The starting design is a 90-residue minibinder that lays its strands and a loop across a metallophosphoesterase family protein from Gammaproteobacteria.

Target: MNQPSALSDNNQHIKVVDVAGFRIAGLGGVFLGRNWRPGELPKWQNRKHWLKFTPKNVKKIPLKLDHSIWYHEFDQMKKKIRADILVTHEAPSCHRYGFEVIDELAEAIGAQAIFHGHHHEYYRDSVNNNIQVTGVAIGRVVNLAGDELMTIIGNH

Starting binder: MIKVRIDRILSTEEFHIFEFELISDDDDETEYAYVIYLKETGEAHPFSVNEDAIDEMLEANGLDDYDDEKDKLKKFNKLLAKLIEEYLNQ

Co-folded model of the target and the binder:
């Protein structure tokens, strides 16, 4: 198990789940300039590409790079999935530090709602005129309509 | 070593969505993974998680002795459910 396996199989990073009549897709991670900064050409297509062009004494992708959003995985998500709800860590363009490519992803997959990150204050907005956006504050939780729920200590 | 923080972001009558922050001591870096937890069954279903994060979490919890890919994912889903239930019972 400690030997590097061939990077031949599909990554489970991109997945759609069907629950309670909703298709829900997720995209974790952050955009990282030394990998792919939206608006620029990606420096690396995927992890296999990076490993091929590093010194042979490098056995492991640095965790920051490994955990960032890789162009190929993002592009595959845009092309191959359909969902009603998109959950992301990075914000769409309606946020001060958001990214238009998140708007484009939601539109391409057919999502009507985006929920993102606990690290921002709560807000509701929209992108592309009709895609609802909810930013979720740390320690808070929302319902599907984007309404904050009352926090009850010990509630399961 | 991997540290895990769990935050609930979405709640419905049928399920929760949790964000898992996977924090590595090596680079002080965080990965964000998303998990649906089904309230009726107690099952956890990850729907955005990096494959290396699965490996790291299983290894850190002594669960890296799986037989094949299906057994690996079954162990991972059970680990996630356990962690979520511990979070909910705090």
């Amino acid at each position: 198990m400690n030997q590097p396996s061939a990077l031949s199989d599909n990554n489970q990073h991109i997945k759609v789940v069907d629950v309670a009549g909703f298709r829900i897709a997720g995209l974790g991670g952050v955009f990282l300039g030394r990998n792919w900064r939206p608006g620029e050409l990606p420096k690396w297509q995927n992890r296999k590409h990076w490993l091929k062009f590093t010194p042979k004494n490098v056995k492991k992708i640095p965790l920051k790079l490994d955990h960032s959003i890789w162009y190929h995985e993002f592009d595959q998500m845009k092309k191959k999935i359909r969902a009603d709800i998109l959950v992301t860590h990075e914000a769409p363009s309606c946020h001060r530090y958001g990214f238009e490519v998140i708007d484009e992803l939601a539109e391409a997959i057919g999502a009507q709602a985006i929920f993102h990150g606990h690290h921002h204050e709560y807000y509701r907005d929209s992108v592309n005129n009709n895609i609802q956006v909810t930013g979720v504050a740390i320690g808070r939780v929302v319902n599907l309509a984007g309404d904050e729920l009352m926090t009850i200590i010990g509630n399961h | 070593m991997i540290k895990v923080r769990i935050d609930r972001i979405l709640s419905t009558e049928e399920f929760h969505i949790f964000e898992f922050e996977l924090i590595s001591d090596d680079d002080d870096e965080t990965e964000y993974a998303y998990v649906i937890y089904l309230k009726e069954t107690g099952e956890a279903h990850p729907f955005s998680v990096n494959e290396d994060a699965i490996d790291e979490m299983l290894e850190a919890n002594g669960l890296d002795d799986y037989d094949d890919e299906k057994d690996k994912l079954k162990k991972f889903n059970k680990l996630l459910a356990k962690l979520i239930e511990e979070y909910l019972n705090q």

The binder's first strand pairs with the backbone of target Val142, setting Leu10 against target Phe115 and Leu144. Binder Phe15, Ile36 and Phe47 cover a hydrophobic patch around target Ile24, while the third strand reaches target His67 and His89. All structures here are models, so every effect on binding is a prediction. Each mutant is compared with the template, the best design so far.

## Ser11Asp and Asp52Ser

With Ser11Asp and Asp52Ser, the binder scores above the start. Asp52, in the first helix, sat near the like-charged target Asp66; serine instead hydrogen-bonds to that residue and target His67. Binder Asp11 keeps its backbone bond and adds contact with target Leu149. Relief of repulsion is a plausible cause, and both mutations enter the template.

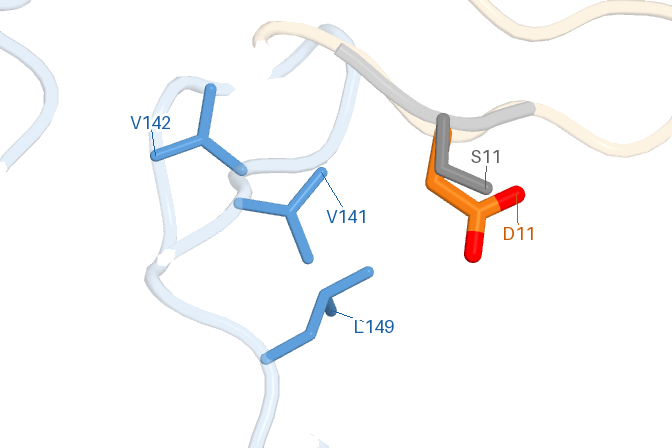
Ser11Asp near target Val141, Val142 and Leu149, with the old side chain gray, the new one orange and target residues blue. The close-ups each come from a single predicted structure, whose polar contacts are dashed; the discussion ignores those that don't recur across predictions.

## Leu10Phe and Thr30Ser

Leu10Phe with Thr30Ser has a strongly negative predicted effect. Phe10 meets the same target residues as leucine, and Ser30 gives up only a glancing contact with target His67. Binder Glu19 loses its hydrogen bond to target His89, so the larger ring may disturb the wider fit.

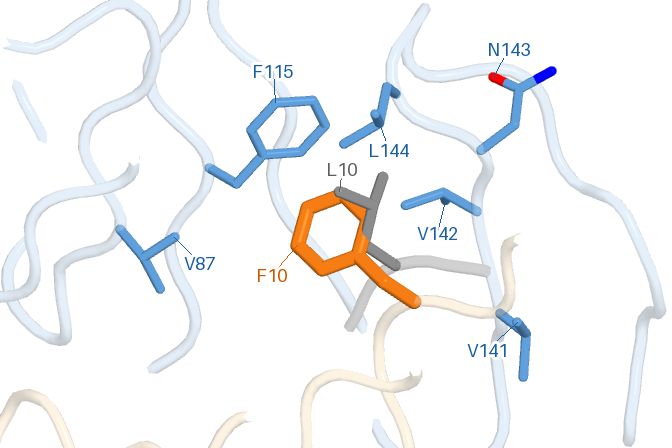
Leu10Phe among target Phe115, Val142, Asn143 and Leu144.

## Glu31Asn and Leu73His

Glu31Asn and Leu73His leave the prediction about level, and the template stays. Asn31 preserves the hydrogen bond to target His67, suggesting that the charge is dispensable. Binder His73, in the second helix, reaches target Gln12 without evident benefit.

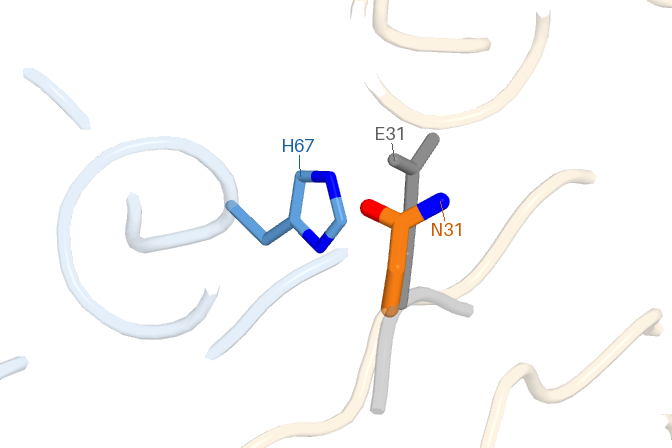
Glu31Asn beside target His67.

## Tyr32Ile, Ser48Leu and Asn50Thr

The mutant carrying Tyr32Ile, Ser48Leu and Asn50Thr scores far below the template. Ile32 still touches target His89, but the binder's loop loses hydrogen bonds from Ser48 and Asn50 to the backbone of target Gly28 and Asp66. Leucine lacks serine's hydroxyl and only grazes the target, which probably loosens the loop.

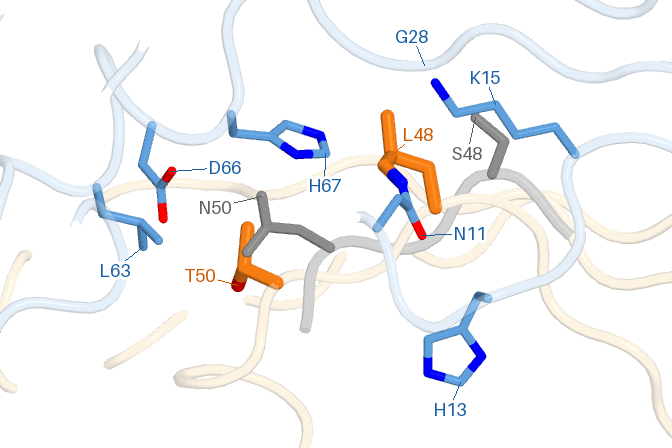
Ser48Leu and Asn50Thr near target His13, Gly28, Asp66 and His67.

## Asp11Ser and Ile36Asp

Combining Asp11Ser with Ile36Asp is roughly neutral, and neither is kept. Ser11 retains the backbone bond to target Val142, hinting that Asp52Ser drove the earlier gain. Asp36, on the third strand, loses target Ile24 but still meets Val17 and Val19, a surprisingly well tolerated setting for a charge.

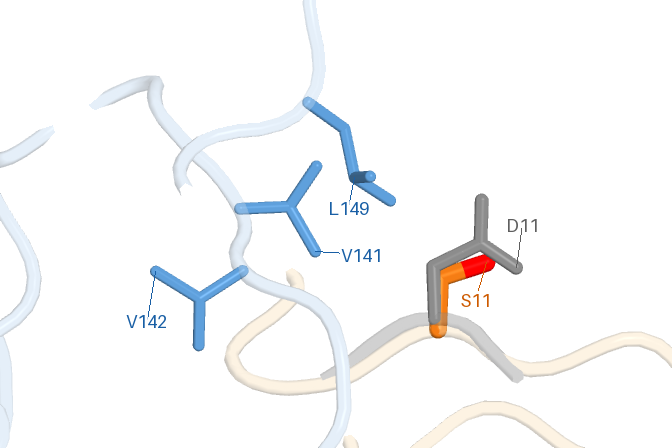
Asp11Ser near target Val141, Val142 and Leu149.

## Phe15Thr and Leu73Tyr

For Phe15Thr plus Leu73Tyr, the predicted effect is very negative. On the second strand, Phe15 spanned target Val19, Ala20 and Ile24, whereas threonine reaches only Val19. Tyr73 touches target Gln12, as histidine did harmlessly, making lost hydrophobic cover the likelier cause.

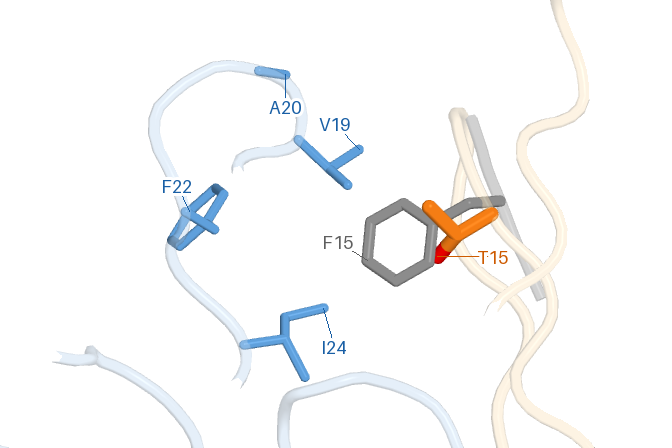
Phe15Thr beside target Val19, Ala20, Phe22 and Ile24.

## Ile9Val and Pro46Phe

Ile9Val together with Pro46Phe scores below the template. Val9 maintains the strand pairing and touches target Val136. Phe46 trades a backbone bond to target Lys15 for contact with His13, and the neighboring binder Phe47 loses target Val87. Proline's rigidity may help position the loop that follows it.

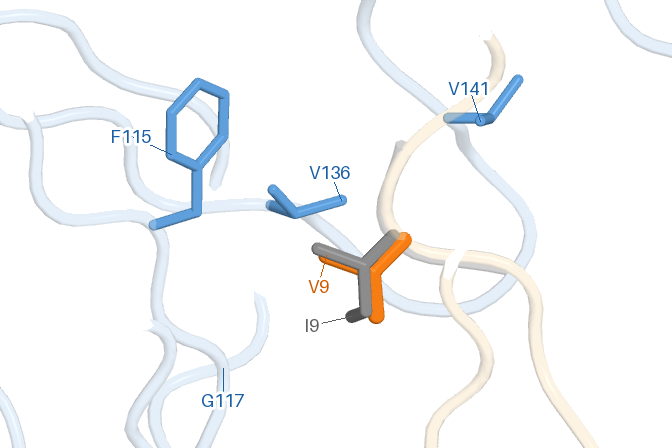
Ile9Val near target Phe115, Gly117, Val136 and Val141.

## Ile9Leu and Glu31Phe

The predicted effect of Ile9Leu and Glu31Phe is positive. Leu9 keeps the backbone pairing while reaching target Val87, His116 and Val136. Phe31 lies against target Gly28 and Gly29, whose lack of side chains leaves room for a ring, and bonds to target His67 through its backbone. Either added contact could help; both mutations carry forward.

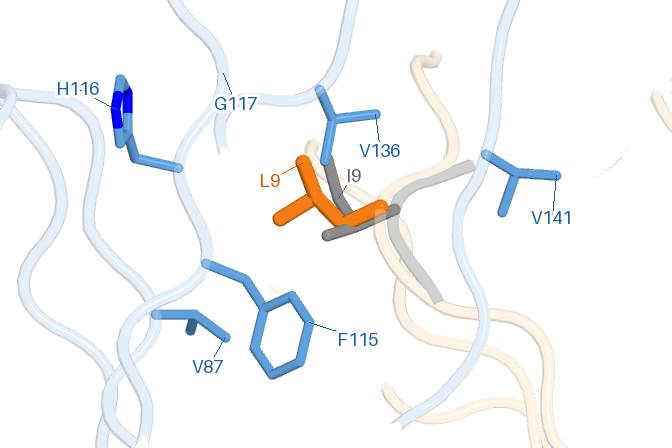
Ile9Leu among target Val87, Phe115, His116 and Val136.

## Leu10Glu, Asp28Glu and Ile36Gln

Leu10Glu, Asp28Glu and Ile36Gln put the score far below the template's, and the model cannot place the binder reliably. Asp28 had only brushed target Lys64, and position 36 tolerated aspartate earlier. Suspicion therefore falls on Glu10, a charge where leucine met the hydrophobic target Phe115, Val142 and Leu144.

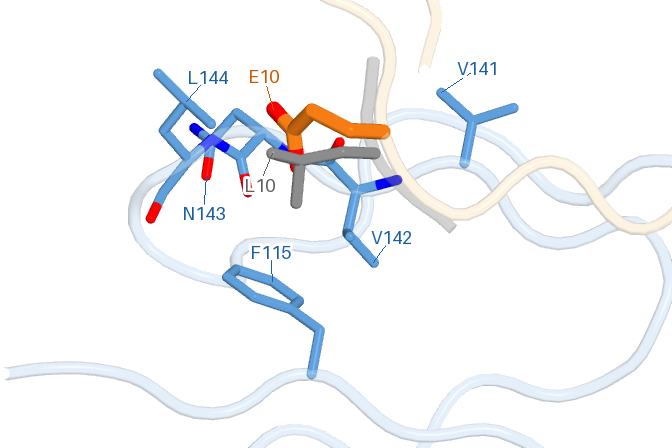
Leu10Glu near target Phe115, Val142 and Leu144.

## Glu29Ala, Ser48Asn and Tyr87Trp

With Glu29Ala, Ser48Asn and Tyr87Trp, the predicted effect is negative. Asn48 exchanges serine's bond to the backbone of target Gly26 for one to Ile14. Binder Trp87 reaches target Arg140, while position 29 remains out of contact. The binder shifts and Leu9 loses its pairing with target Val142, possibly outweighing the additions.

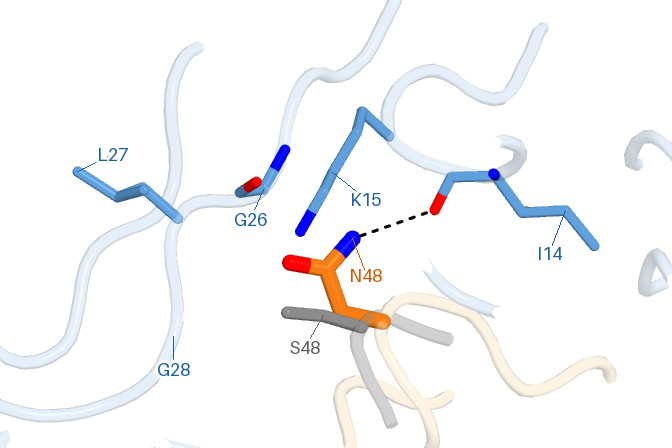
Ser48Asn near target Ile14, Lys15, Gly26 and Gly28.

## Glu29Asp and Phe31Gly

Glu29Asp with Phe31Gly scores about even with the template, which is retained. Glycine abandons the ring's contacts with target Gly28 and Gly29, while Asp29 meets target His67. The binder repositions so that its Val4, rather than Leu9, pairs with target Val142. The new arrangement may compensate for the missing ring.

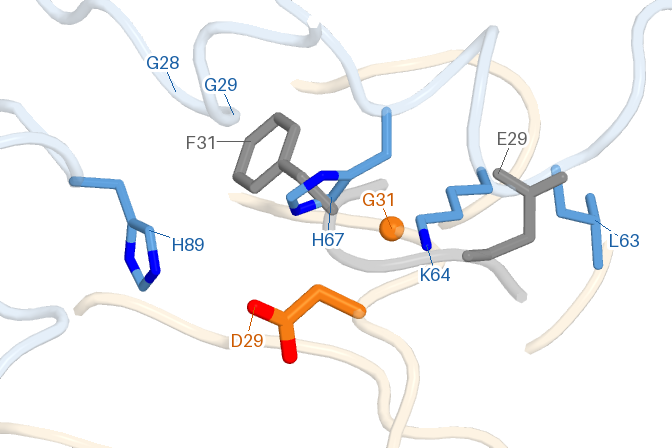
Phe31Gly and Glu29Asp near target Gly28, Gly29, Lys64 and His67.

## Pro46Val and Ala53Gly

Pro46Val and Ala53Gly yield a score below the template's. Val46 just brushes target Ile14, Gly53 loses a faint contact with target His67, and binder Glu56 leaves target Leu63. These small changes explain little, though both mutations add flexibility and glycine tends to destabilize helices.

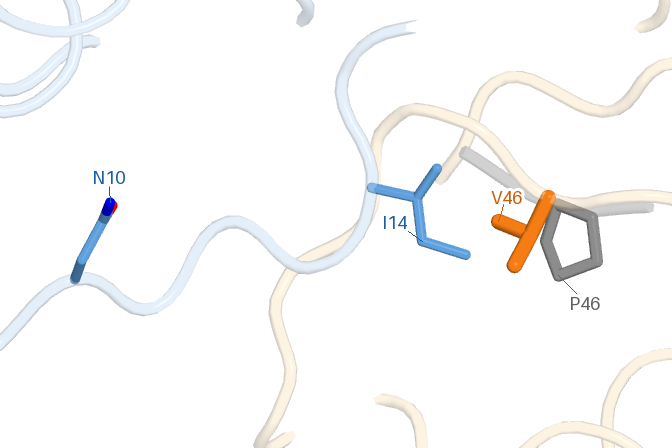
Pro46Val near target Asn10 and Ile14.

## Phe15Tyr and Glu29Arg

Phe15Tyr paired with Glu29Arg scores far below the template. Tyr15 keeps target Val19 and Ile24 but loses Ala20, and Arg29 finds no lasting partner. The binder shifts, breaking Leu9's bond to target Val142. An added hydroxyl may suit this hydrophobic patch poorly.

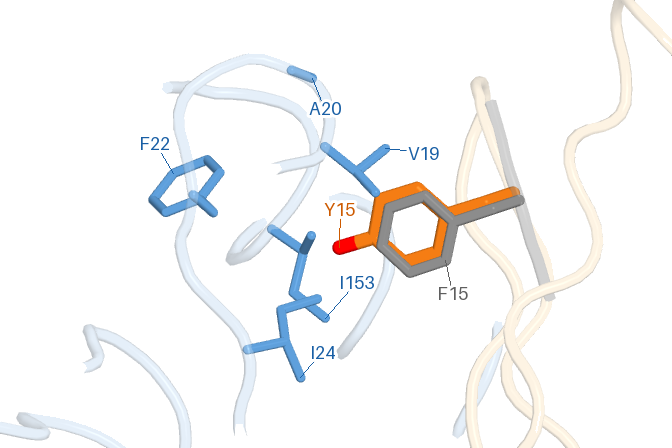
Phe15Tyr beside target Val19, Ala20, Phe22 and Ile24.

## Tyr34Pro, Asn50Ala and Ala53Leu

Together, Tyr34Pro, Asn50Ala and Ala53Leu have a positive predicted effect. Pro34 surrenders tyrosine's bonds to the backbone of target Thr88 and His89, nestling against Leu27, Gly28 and Val87 as the binder resettles. Ala50 touches target Asp66 and forms a backbone bond to His67, while Leu53 covers target Leu63 and His67. Closer nonpolar packing may repay the lost bonds, and all three join the template.

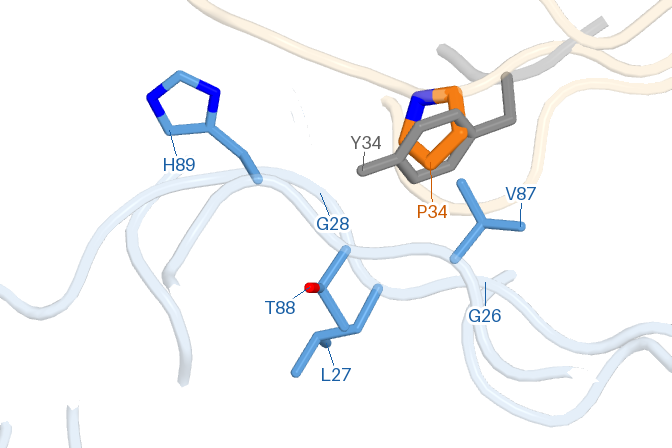
Tyr34Pro near target Leu27, Gly28, Val87, Thr88 and His89.

## Glu14Leu and Pro34Ser

Introducing Glu14Leu and Pro34Ser gives a sharply negative predicted effect. Leu14, in a loop, adds contact with target Val19, but Ser34 loses target Leu27 and Gly28 and scarcely reaches Val87. A small polar side chain probably leaves unfilled a space that proline and tyrosine each occupied.

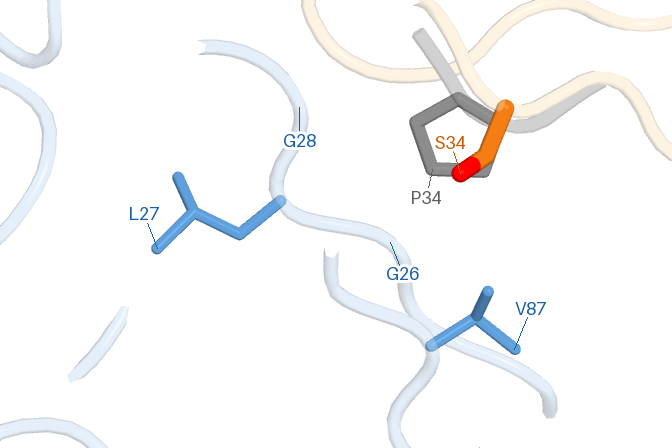
Pro34Ser near target Gly26, Leu27, Gly28 and Val87.

## Leu9Ile, Pro46Asn and Val49Arg

Leu9Ile, Pro46Asn and Val49Arg score far below the template. Ile9 keeps leucine's contacts, Asn46 gains a backbone bond to target Lys15, and Arg49 forms a salt bridge with target Glu73. However, binder Phe47 loses target Ile24 and Ala50 loses its bond to target His67, suggesting that the new contacts distort the loop.

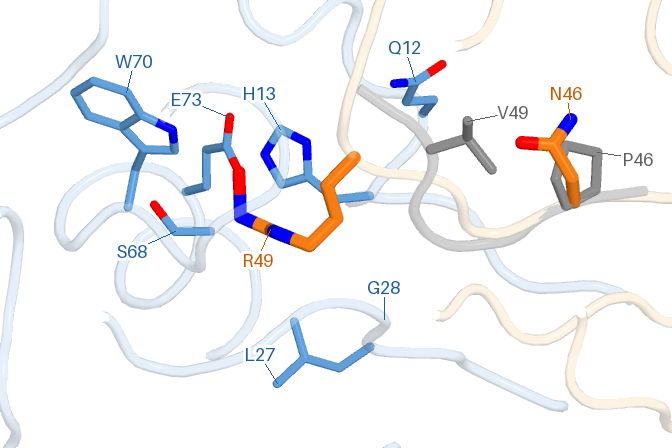
Val49Arg and Pro46Asn near target Gln12, His13, Leu27 and Glu73.

## Glu19Gln, Tyr32Asp and Leu73Met

The predicted effect of Glu19Gln, Tyr32Asp and Leu73Met is negative. Glu19 hydrogen-bonded to target His89 and His118; glutamine bonds to the backbone of target Thr88 instead. Asp32 adds a bond to target His89 and Met73 touches target Gln12, but these apparently cannot replace the carboxylate bridging both histidines.

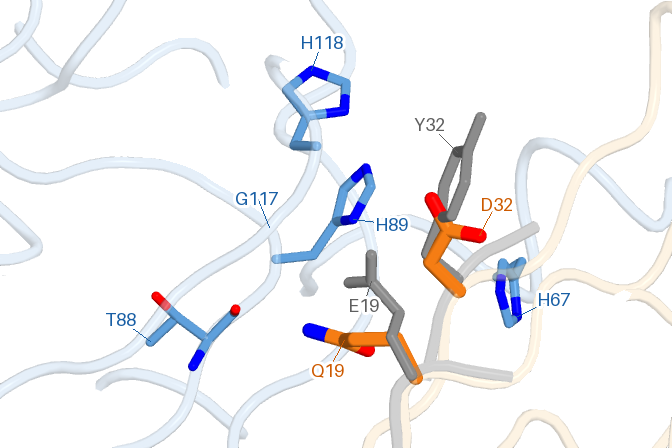
Tyr32Asp and Glu19Gln near target His67, Thr88, His89 and His118.

## What the target wants

The best design carries Ile9Leu, Ser11Asp, Glu31Phe, Tyr34Pro, Asn50Ala, Asp52Ser and Ala53Leu. It scores far above the start, with a confidently modeled interface.

Final binder: MIKVRIDRLLDTEEFHIFEFELISDDDDETFYAPVIYLKETGEAHPFSVAESLIDEMLEANGLDDYDDEKDKLKKFNKLLAKLIEEYLNQ

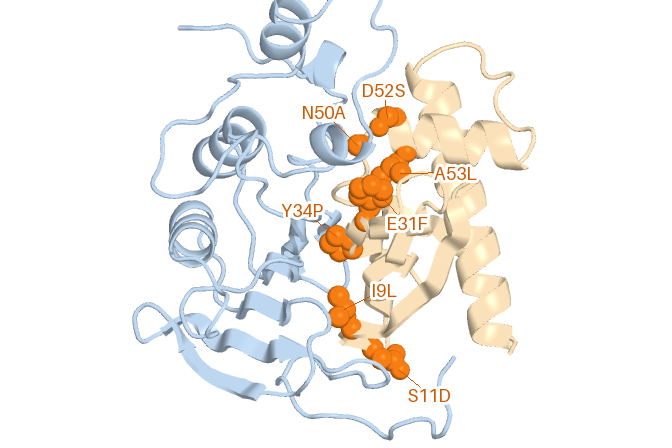
The final complex, with the target pale blue, the binder pale orange and side chains that differ from the start as orange spheres.

Because mutations came in groups, individual preferences remain inferences. The predictions favor a binder strand paired with target Val142, with leucines at positions 9 and 10, and phenylalanines at 15 and 47 over the patch around target Ile24. They also favor glutamate at 19 for target His89 and His118, and a compact nonpolar residue at 34 against target Leu27 and Val87. Near target Leu63, Asp66 and His67, the preferred binder combination is Ala50, an uncharged hydrogen-bonding Ser52 and a hydrophobic Leu53.

Binder positions 11, 31 and 73 appear more forgiving. The models argue against a ring or charge at 10, polar groups at 15, serine at 34, an acid facing target Asp66, and replacing Pro46 or enlarging Ser48 and Val49, even when doing so adds contacts.